The target was an iron-binding zinc finger CDGSH type domain-containing protein from Gemmatimonadetes.

Target sequence: MTANGCIVHCGGDGPLLVRSPLRVRTAGAEDGIAKPKAALCRCGKSANKPFCDGAHRDIEFRAAGPIDTSRATSESESESEAAAPSGEEAGEAVVTAHANGPLHFDGVVEISGEGHEGSARFRQPWLCRCGASSNKPFCDGSHKEIGFEAEGL

Starting minibinder sequence: LTKEELKELKEFAEWAMKNRDKMDISEMITIIEFLEFDKNDERMEEFHKKLRKAKGVSPSSPEGKKLIEEFKELLKELIKELDEELKKLQ

Co-folded model of the target and the binder:
Amino acid sequence: MTANGCIVHCGGDGPLLVRSPLRVRTAGAEDGIAKPKAALCRCGKSANKPFCDGAHRDIEFRAAGPIDTSRATSESESESEAAAPSGEEAGEAVVTAHANGPLHFDGVVEISGEGHEGSARFRQPWLCRCGASSNKPFCDGSHKEIGFEAEGL
Amino acid sequence: LTKEELKELKEFAEWAMKNRDKMDISEMITIIEFLEFDKNDERMEEFHKKLRKAKGVSPSSPEGKKLIEEFKELLKELIKELDEELKKLQ
């Protein structure tokens, strides 16, 4: 049971692979689209944002490399006593695609990726979908600099 | 791949098989992204390319229905292969 967290794998030069059940909130679907797994665009070029449509292969998107763990949370912090075990419904992460901006993951997210051994946990992470972050998979504000446009909430 | 990872892939492929008639092209691409665990799998790469060229095709059209049938056949092959790999680990 991974009911207290969301599992994301950064597949090298491809989408964010959410390996656990989620709801994806976006323009036209404010209550969320339920999926057992999802591939979420992070290259900025999908015609079906926030979902991957394969465009990353056409633009030769590059995102391989180590994941910055400086903001990772400890296991004890991620299981804080300050609230119920996560405050989330069991087994289902909520992801919100923000208008012209990043993806927000509600809760604790375990992130792994090619070129980085192991995984780390992050609380309430903001993940890049514009393709331009210098700290992939995390948002660093580059979407504003490149004028990224995408529907969202 | 671990035994747990193989089980997860098989379960997802089976879910995709059950729900294929409700999918558009982009959803099929998403599923291929998850199921393409071997970067050298030419049939997966070739189908992924075919799907990318067919973006915008209605799943209810003759062309869309043909792609769903190809997707079905690919999923059947993958599930069989995953079953075989799981047996090797027992």
């Amino acid at each position: 049971m991974t009911a207290n967290g969301c599992i994301v794998h950064c597949g090298g030069d491809g989408p964010l692979l959410v390996r656990s059940p989620l709801r994806v909130r976006t323009a036209g679907a404010e209550d969320g689209i339920a999926k057992p797994k999802a591939a979420l665009c992070r290259c900025g070029k999908s015609a079906n944002k926030p979902f991957c449509d394969g465009a990353h292969r056409d633009i030769e998107f590059r995102a391989a490399g180590p994941i910055d763990t400086s903001r990772a949370t400890s296991e004890s912090e991620s299981e804080s006593e300050a609230a119920a075990p996560s405050g989330e419904e069991a087994g289902e992460a909520v992801v919100t695609a923000h208008a012209n901006g990043p993806l927000h993951f509600d809760g604790v997210v375990e992130i792994s990726g090619e070129g980085h051994e192991g995984s780390a946990r992050f609380r309430q992470p903001w993940l890049c979908r514009c393709g331009a972050s210098s700290n992939k998979p995390f948002c660093d504000g580059s979407h504003k600099e490149i004028g990224f446009e995408a529907e969202g909430l | 791949l671990t035994k747990e990872e193989l089980k997860e892939l098989k379960e997802f492929a089976e879910w995709a098989m059950k729900n294929r008639d409700k999918m558009d092209i982009s959803e099929m691409i998403t599923i291929i992204e998850f199921l393409e665990f071997d970067k050298n799998d030419e049939r997966m790469e070739e189908f992924h390319k075919k799907l990318r060229k067919a973006k915008g095709v209605s799943p209810s059209s003759p062309e869309g229905k043909k792609l769903i049938e190809e997707f079905k056949e690919l999923l059947k092959e993958l599930i069989k292969e995953l079953d075989e790999e799981l047996k090797k680990l027992q």

All structures and binding outcomes below were predicted from modeled complexes, and none was measured.

## Mutant 1: F12Y, E36Y

F12Y in helix 1 and E36Y in helix 2 were examined first. The starting design had no reliable pose, so neither original residue had assignable contacts. Predicted binding was enhanced, and this mutant became the baseline. Tyr12 packed against target Pro36 and Lys37, while Tyr36 grazed target Arg57. Aromatic rings suit proline and the aliphatic stems of basic residues, but the mutations' contributions could not be separated.

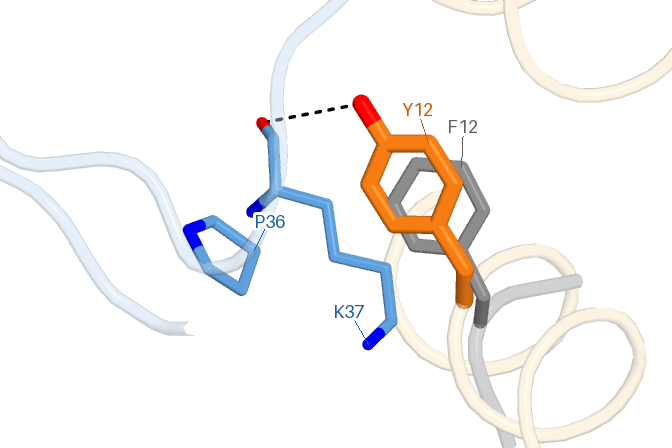
F12Y beside target Pro36 and Lys37, with the old side chain gray, the new one orange and target residues blue. Each close-up shows one of several predicted models, with close polar atoms joined by dashes; a bond that most other predictions lack is treated as absent in the text.

## Mutant 2: E33D, F34M

Both mutations lay in helix 2. Glu33 had packed against target Cys52 and Gly54 and formed a salt bridge with Arg57; Phe34 had contacted target Leu17, Val18, Arg19, Lys37, Ala38 and Ala39. Applied to the baseline, the pair strongly disfavored predicted binding and was discarded. No reliable pose remained. The shorter aspartate may have fallen short of Arg57, and flexible methionine may have replaced the broad ring poorly.

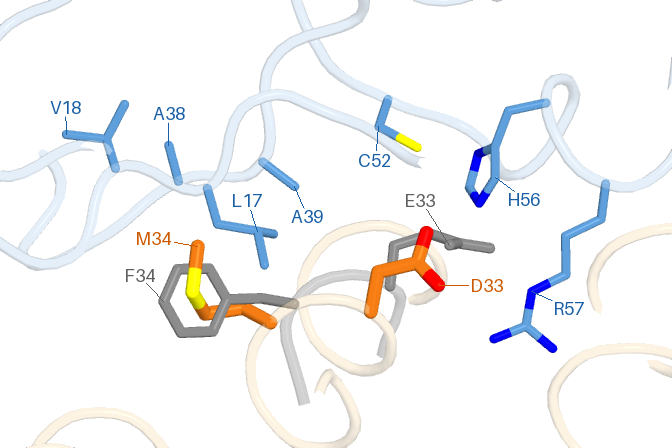
F34M and E33D with target Leu17, Val18, Ala38, Ala39, Cys52, His56 and Arg57.

## Mutant 3: Y12W, R52K

Tyr12 had rested on target Pro36 and Lys37, and Arg52 in helix 3 had formed a salt bridge with target Asp58. With Y12W and R52K, predicted binding went down sharply, and the baseline was kept. The complex could not be modeled with confidence. Because lysine preserved the charge, tryptophan's bulk was a plausible cause, though it was not tested alone.

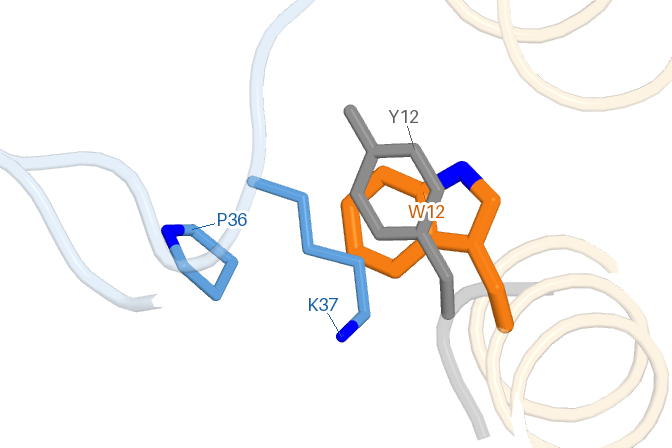
Y12W beside target Pro36 and Lys37.

## Mutant 4: I29A, E33Q, R52Y

These mutations replaced Ile29 in helix 2, which had packed against target Asp53, and Glu33 and Arg52, the partners of target Arg57 and Asp58. Predicted binding was greatly diminished, and none was retained. The binder's placement became uncertain. Glutamine kept glutamate's length without its charge, so this result and mutant 2 were consistent with position 33 needing both, although the other mutations may have contributed.

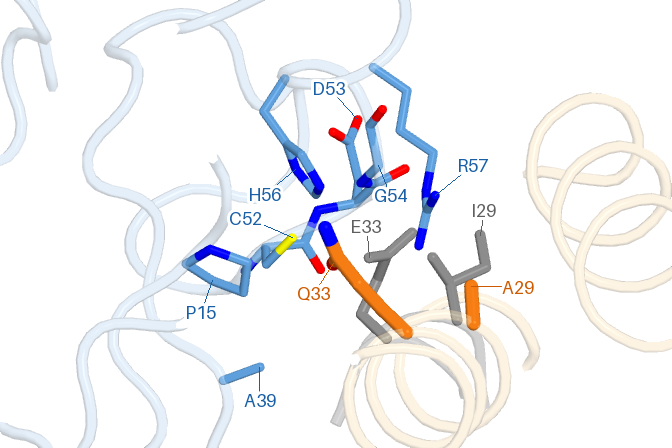
E33Q and I29A laid onto the baseline pose, near target Cys52, Asp53, His56 and Arg57.

## Mutant 5: S26H, R52Y

Ser26 in helix 2 had only brushed target Asn48, and Arg52 had paired with target Asp58. Together, S26H and R52Y were predicted to be roughly binding-neutral, leaving the baseline unchanged. His26 packed against Asn48 and Tyr52 against target Asp53. Binder Thr30 and His48 gained hydrogen bonds to the backbones of target Ala39 and Asp53, respectively, while some nearby packing was lost. The Asp58 salt bridge thus appeared replaceable, pointing to positions 29 or 33 as the likelier problem in mutant 4.

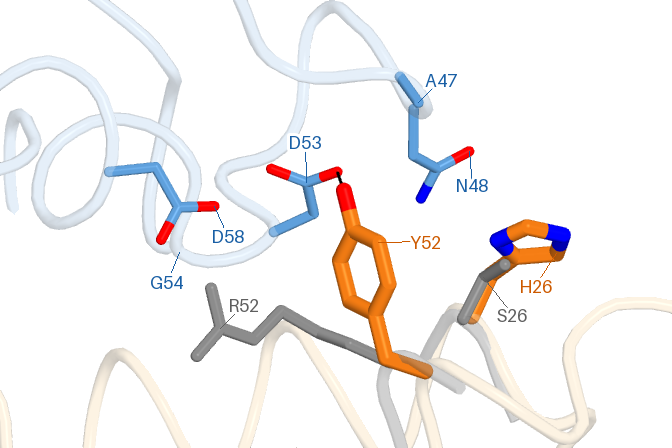
R52Y and S26H with target Ala47, Asn48, Asp53, Gly54 and Asp58.

## Mutant 6: Y12V, F34L

Tyr12 had covered target Pro36 and Lys37, and Phe34 had spanned the target segments Leu17–Arg19 and Lys37–Ala39. When Y12V and F34L were made, predicted binding went down, and both were dropped. No dependable pose emerged. Both replacements were hydrophobic, suggesting that at least one site also needed the size or flat face of a ring.

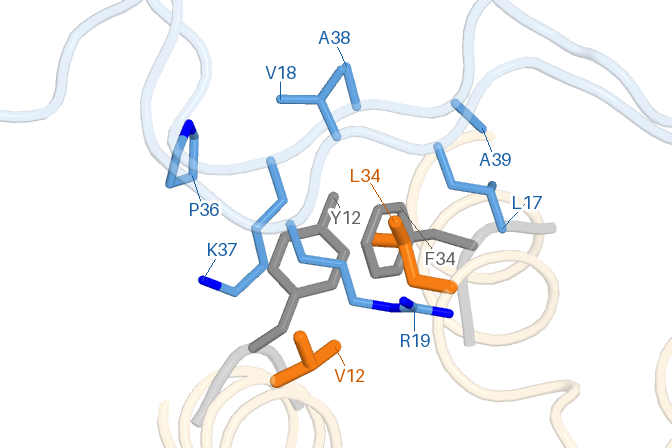
F34L and Y12V with target Leu17, Val18, Arg19 and Pro36 through Ala39.

## Mutant 7: E8S, Y36E

E8S in helix 1 was examined with the reversion Y36E. Glu8 had lightly touched target Arg19 and Lys37, and Tyr36 had grazed target Arg57. Modeled binding was diminished, so the baseline stood. The pose was no longer reliable, which such marginal contacts did not readily explain. Losing an acid near basic target residues may have mattered, as may losing the ring at position 36.

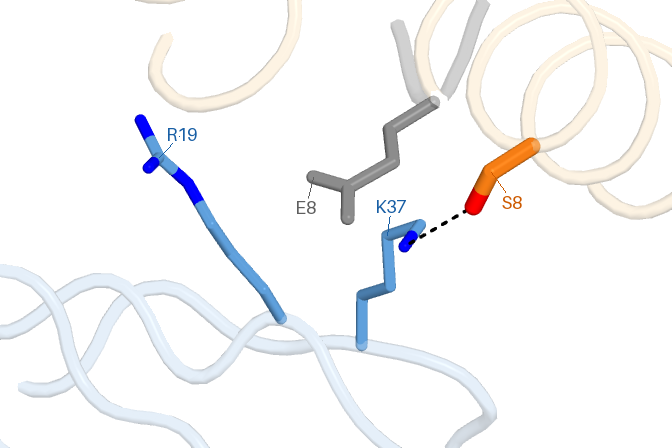
E8S near target Arg19 and Lys37.

## Mutant 8: Y12D, F37V

Tyr12 had packed against target Pro36 and Lys37, and Phe37 in helix 2 against target Leu17. Applied to the baseline, Y12D and F37V disfavored predicted binding and were not adopted. The model gave no trustworthy placement. Aspartate could in principle pair with Lys37, but that apparently did not compensate for removing two aromatic surfaces.

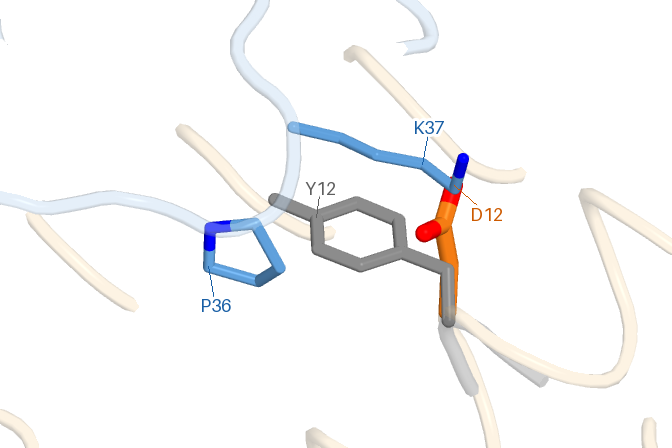
Y12D laid onto the baseline pose beside target Pro36 and Lys37.

## Mutant 9: I29K, K39A

Ile29 had contacted target Asp53, and the binder's loop residue Lys39 had just reached target Arg57. With I29K and K39A, predicted binding stayed about level, and the baseline was kept. Lys29 still packed against Asp53, presumably through its aliphatic stem, whereas Ala39 made no persistent contact. Binder Phe37 gained packing with target Gly14, Pro15 and His56, but the salt bridges from binder Glu5 to target Arg19 and binder Lys55 to target Asp53 disappeared. These changes may have offset one another.

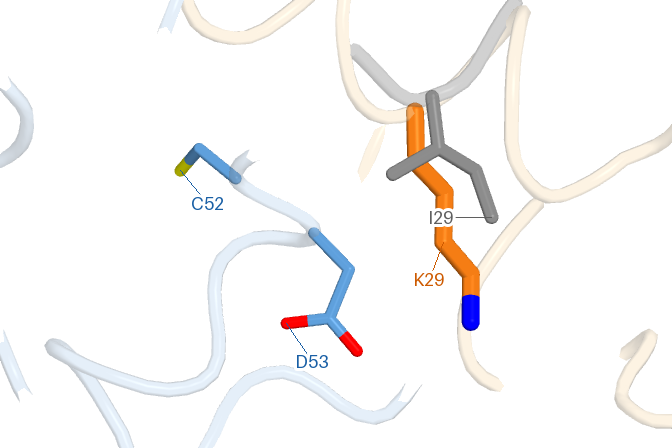
I29K beside target Cys52 and Asp53.

## Mutant 10: T30N, F37Y

T30N and F37Y both lay in helix 2. Thr30 had packed against target Ala39 and Phe51 and hydrogen-bonded to the Cys52 backbone; Phe37 had contacted target Leu17. Predicted binding was enhanced, and the mutant became the baseline.

Asn30 kept the packing and bonded to the backbones of both Ala39 and Cys52. Tyr37 bonded to the backbones of target Gly11, Asp13 and Gly14, and its packing extended to Gly11, Gly12, Gly14, Pro15 and His56. Binder Glu33 also gained a hydrogen bond to His56. The amide and hydroxyl probably suited the accessible target backbone, although neither mutation was isolated.

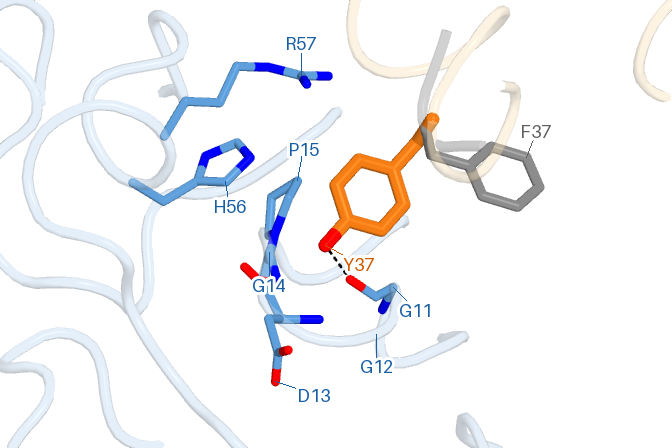
F37Y with target Gly11 through Pro15, His56 and Arg57.

## Mutant 11: E8D, N40K, D41S

Glu8 had made only glancing contact with target Arg19 and Lys37, and binder loop residues Asn40 and Asp41 had no persistent partners. Applied together, E8D, N40K and D41S favored predicted binding and were carried forward.

Asp8 formed a salt bridge with Lys37, while Lys40 and Ser41 still lacked stable contacts. Binder Asp38 replaced Glu5 as the partner of Arg19. Tyr37 gained a hydrogen bond to target His56, and Tyr12 lost one to the Lys37 backbone. The shorter acid may have been better positioned, but indirect effects from the loop remained possible.

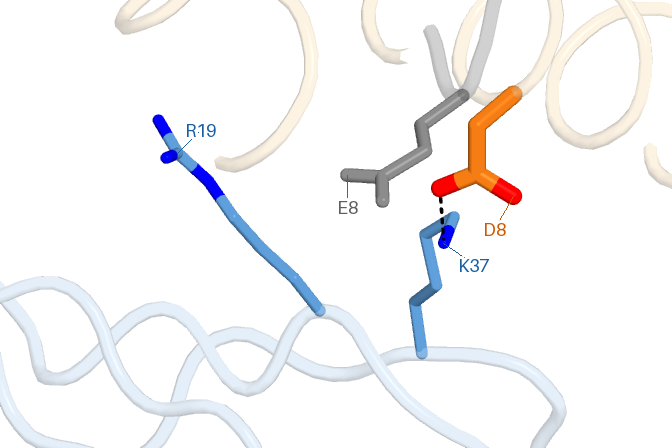
E8D near target Arg19 and Lys37.

## Mutant 12: E4R, Y12F, K55R

Glu4 in helix 1 had no lasting contact, Tyr12 had rested on target Pro36 and Lys37, and loop residue Lys55 had both packed and paired with target Asp53. When E4R, Y12F and K55R were made, predicted binding barely moved, and the baseline stayed. Arg4 grazed target Met1, Phe12 preserved the packing, and Arg55 kept the salt bridge. The ring at position 12 therefore seemed more important than its hydroxyl, hinting that E36Y had contributed in mutant 1.

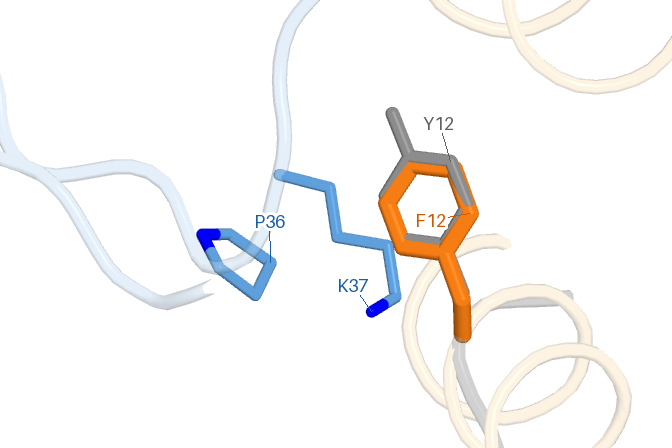
Y12F beside target Pro36 and Lys37.

## Mutant 13: E27W, N30F, E33Y

Three polar residues of helix 2 were replaced with aromatics. Glu27 had paired with target Lys35, Asn30 had bonded to the target backbone at Ala39 and Cys52, and Glu33 had engaged target Cys52, His56 and Arg57. Predicted binding was severely diminished, and the mutant was discarded. No credible pose was obtained. The rings could not reproduce the salt bridges or the amide's hydrogen bonds, and they may have crowded the interface.

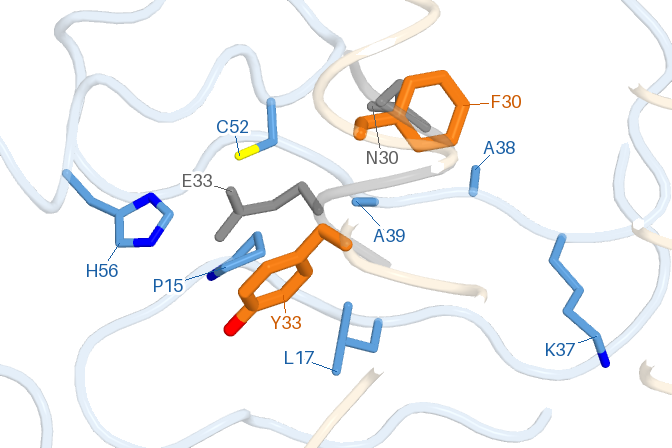
E33Y and N30F with target Pro15, Leu17, Lys37 through Ala39, Cys52 and His56.

## Mutant 14: D8E, Y12Q

Asp8 had formed a salt bridge with target Lys37, and Tyr12 had packed against that residue and Pro36. Applied to the baseline, D8E and Y12Q strongly disfavored predicted binding and were rejected. The pose again became uncertain. Since earlier baselines had accommodated Glu8, loss of the ring at position 12 was the likelier cause.

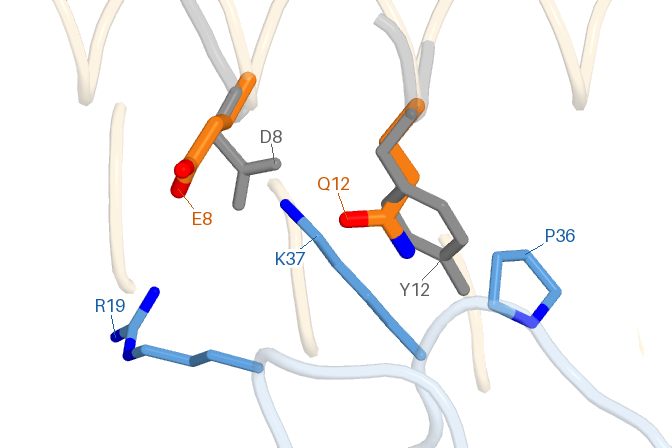
Y12Q and D8E with target Arg19, Pro36 and Lys37.

## Mutant 15: S26Y, I68R, L86I

Ser26 had scarcely reached target Asn48, while Ile68 and Leu86 in helix 4 had no stable target contacts. With S26Y, I68R and L86I, predicted binding went up, and all three were retained.

Tyr26 packed against target Ala47, Asn48 and Asp53; Arg68 and Ile86 gained no lasting contacts. Binder Glu33 added packing with target Pro15, though Asn30 and Phe34 lost some packing and binder Arg52 moved near the like-charged target Arg57. Tyrosine covered more of this loop than histidine had in mutant 5, which plausibly helped, but a contribution from helix 4 could not be excluded.

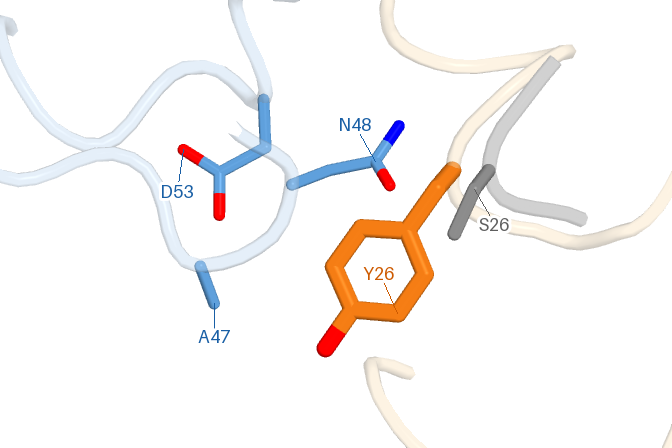
S26Y beside target Ala47, Asn48 and Asp53.

## Final design and target preferences

Mutant 15 was the best design overall, combining the mutations from mutants 1, 10, 11 and 15. It had a confidently modeled interface and far better predicted binding than the start.

Final sequence: LTKEELKDLKEYAEWAMKNRDKMDIYEMINIIEFLYYDKKSERMEEFHKKLRKAKGVSPSSPEGKKLREEFKELLKELIKELDEEIKKLQ

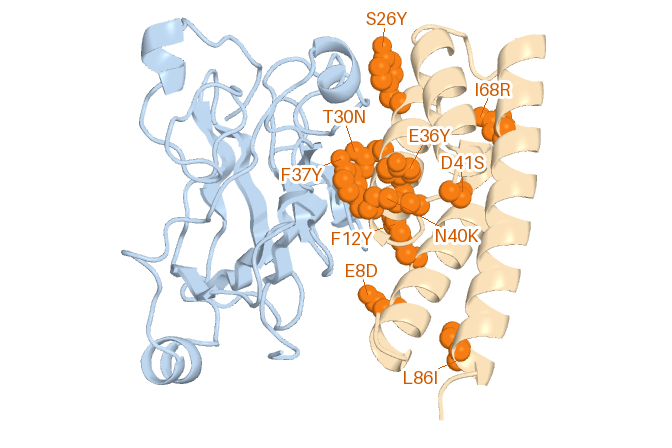
The final complex, with the target pale blue, the binder pale orange and side chains differing from the start shown as orange spheres.

The predictions favored an interface centered on binder helix 2, with Phe34 across target Leu17–Arg19, Lys37 and Ala38, and Tyr37 combining packing on Pro15 and Leu17 with a hydrogen bond to the Gly11 backbone. Between the rings, they favored polar side chains: Asn30 for the target backbone at Ala39 and Cys52, and Glu33 for target His56 and Arg57. Tyr26 covered the target's Ala47–Asn48 loop, and Tyr36 lay against Arg57. In helix 1, tyrosine or phenylalanine at position 12 suited target Pro36 and Lys37, with binder Trp15 also on Pro36.

Complementary charges completed the modeled interface: binder Asp8, Asp38, Arg52 and Lys55 paired with target Lys37, Arg19, Asp58 and Asp53, respectively. Positions 29, 52 and 55 tolerated some substitution. The predictions argued against tryptophan or nonaromatic residues at position 12, removing the rings at 34, 36 or 37, replacing Glu33, and placing a bulky ring at 30, although each of these was tested only alongside other mutations.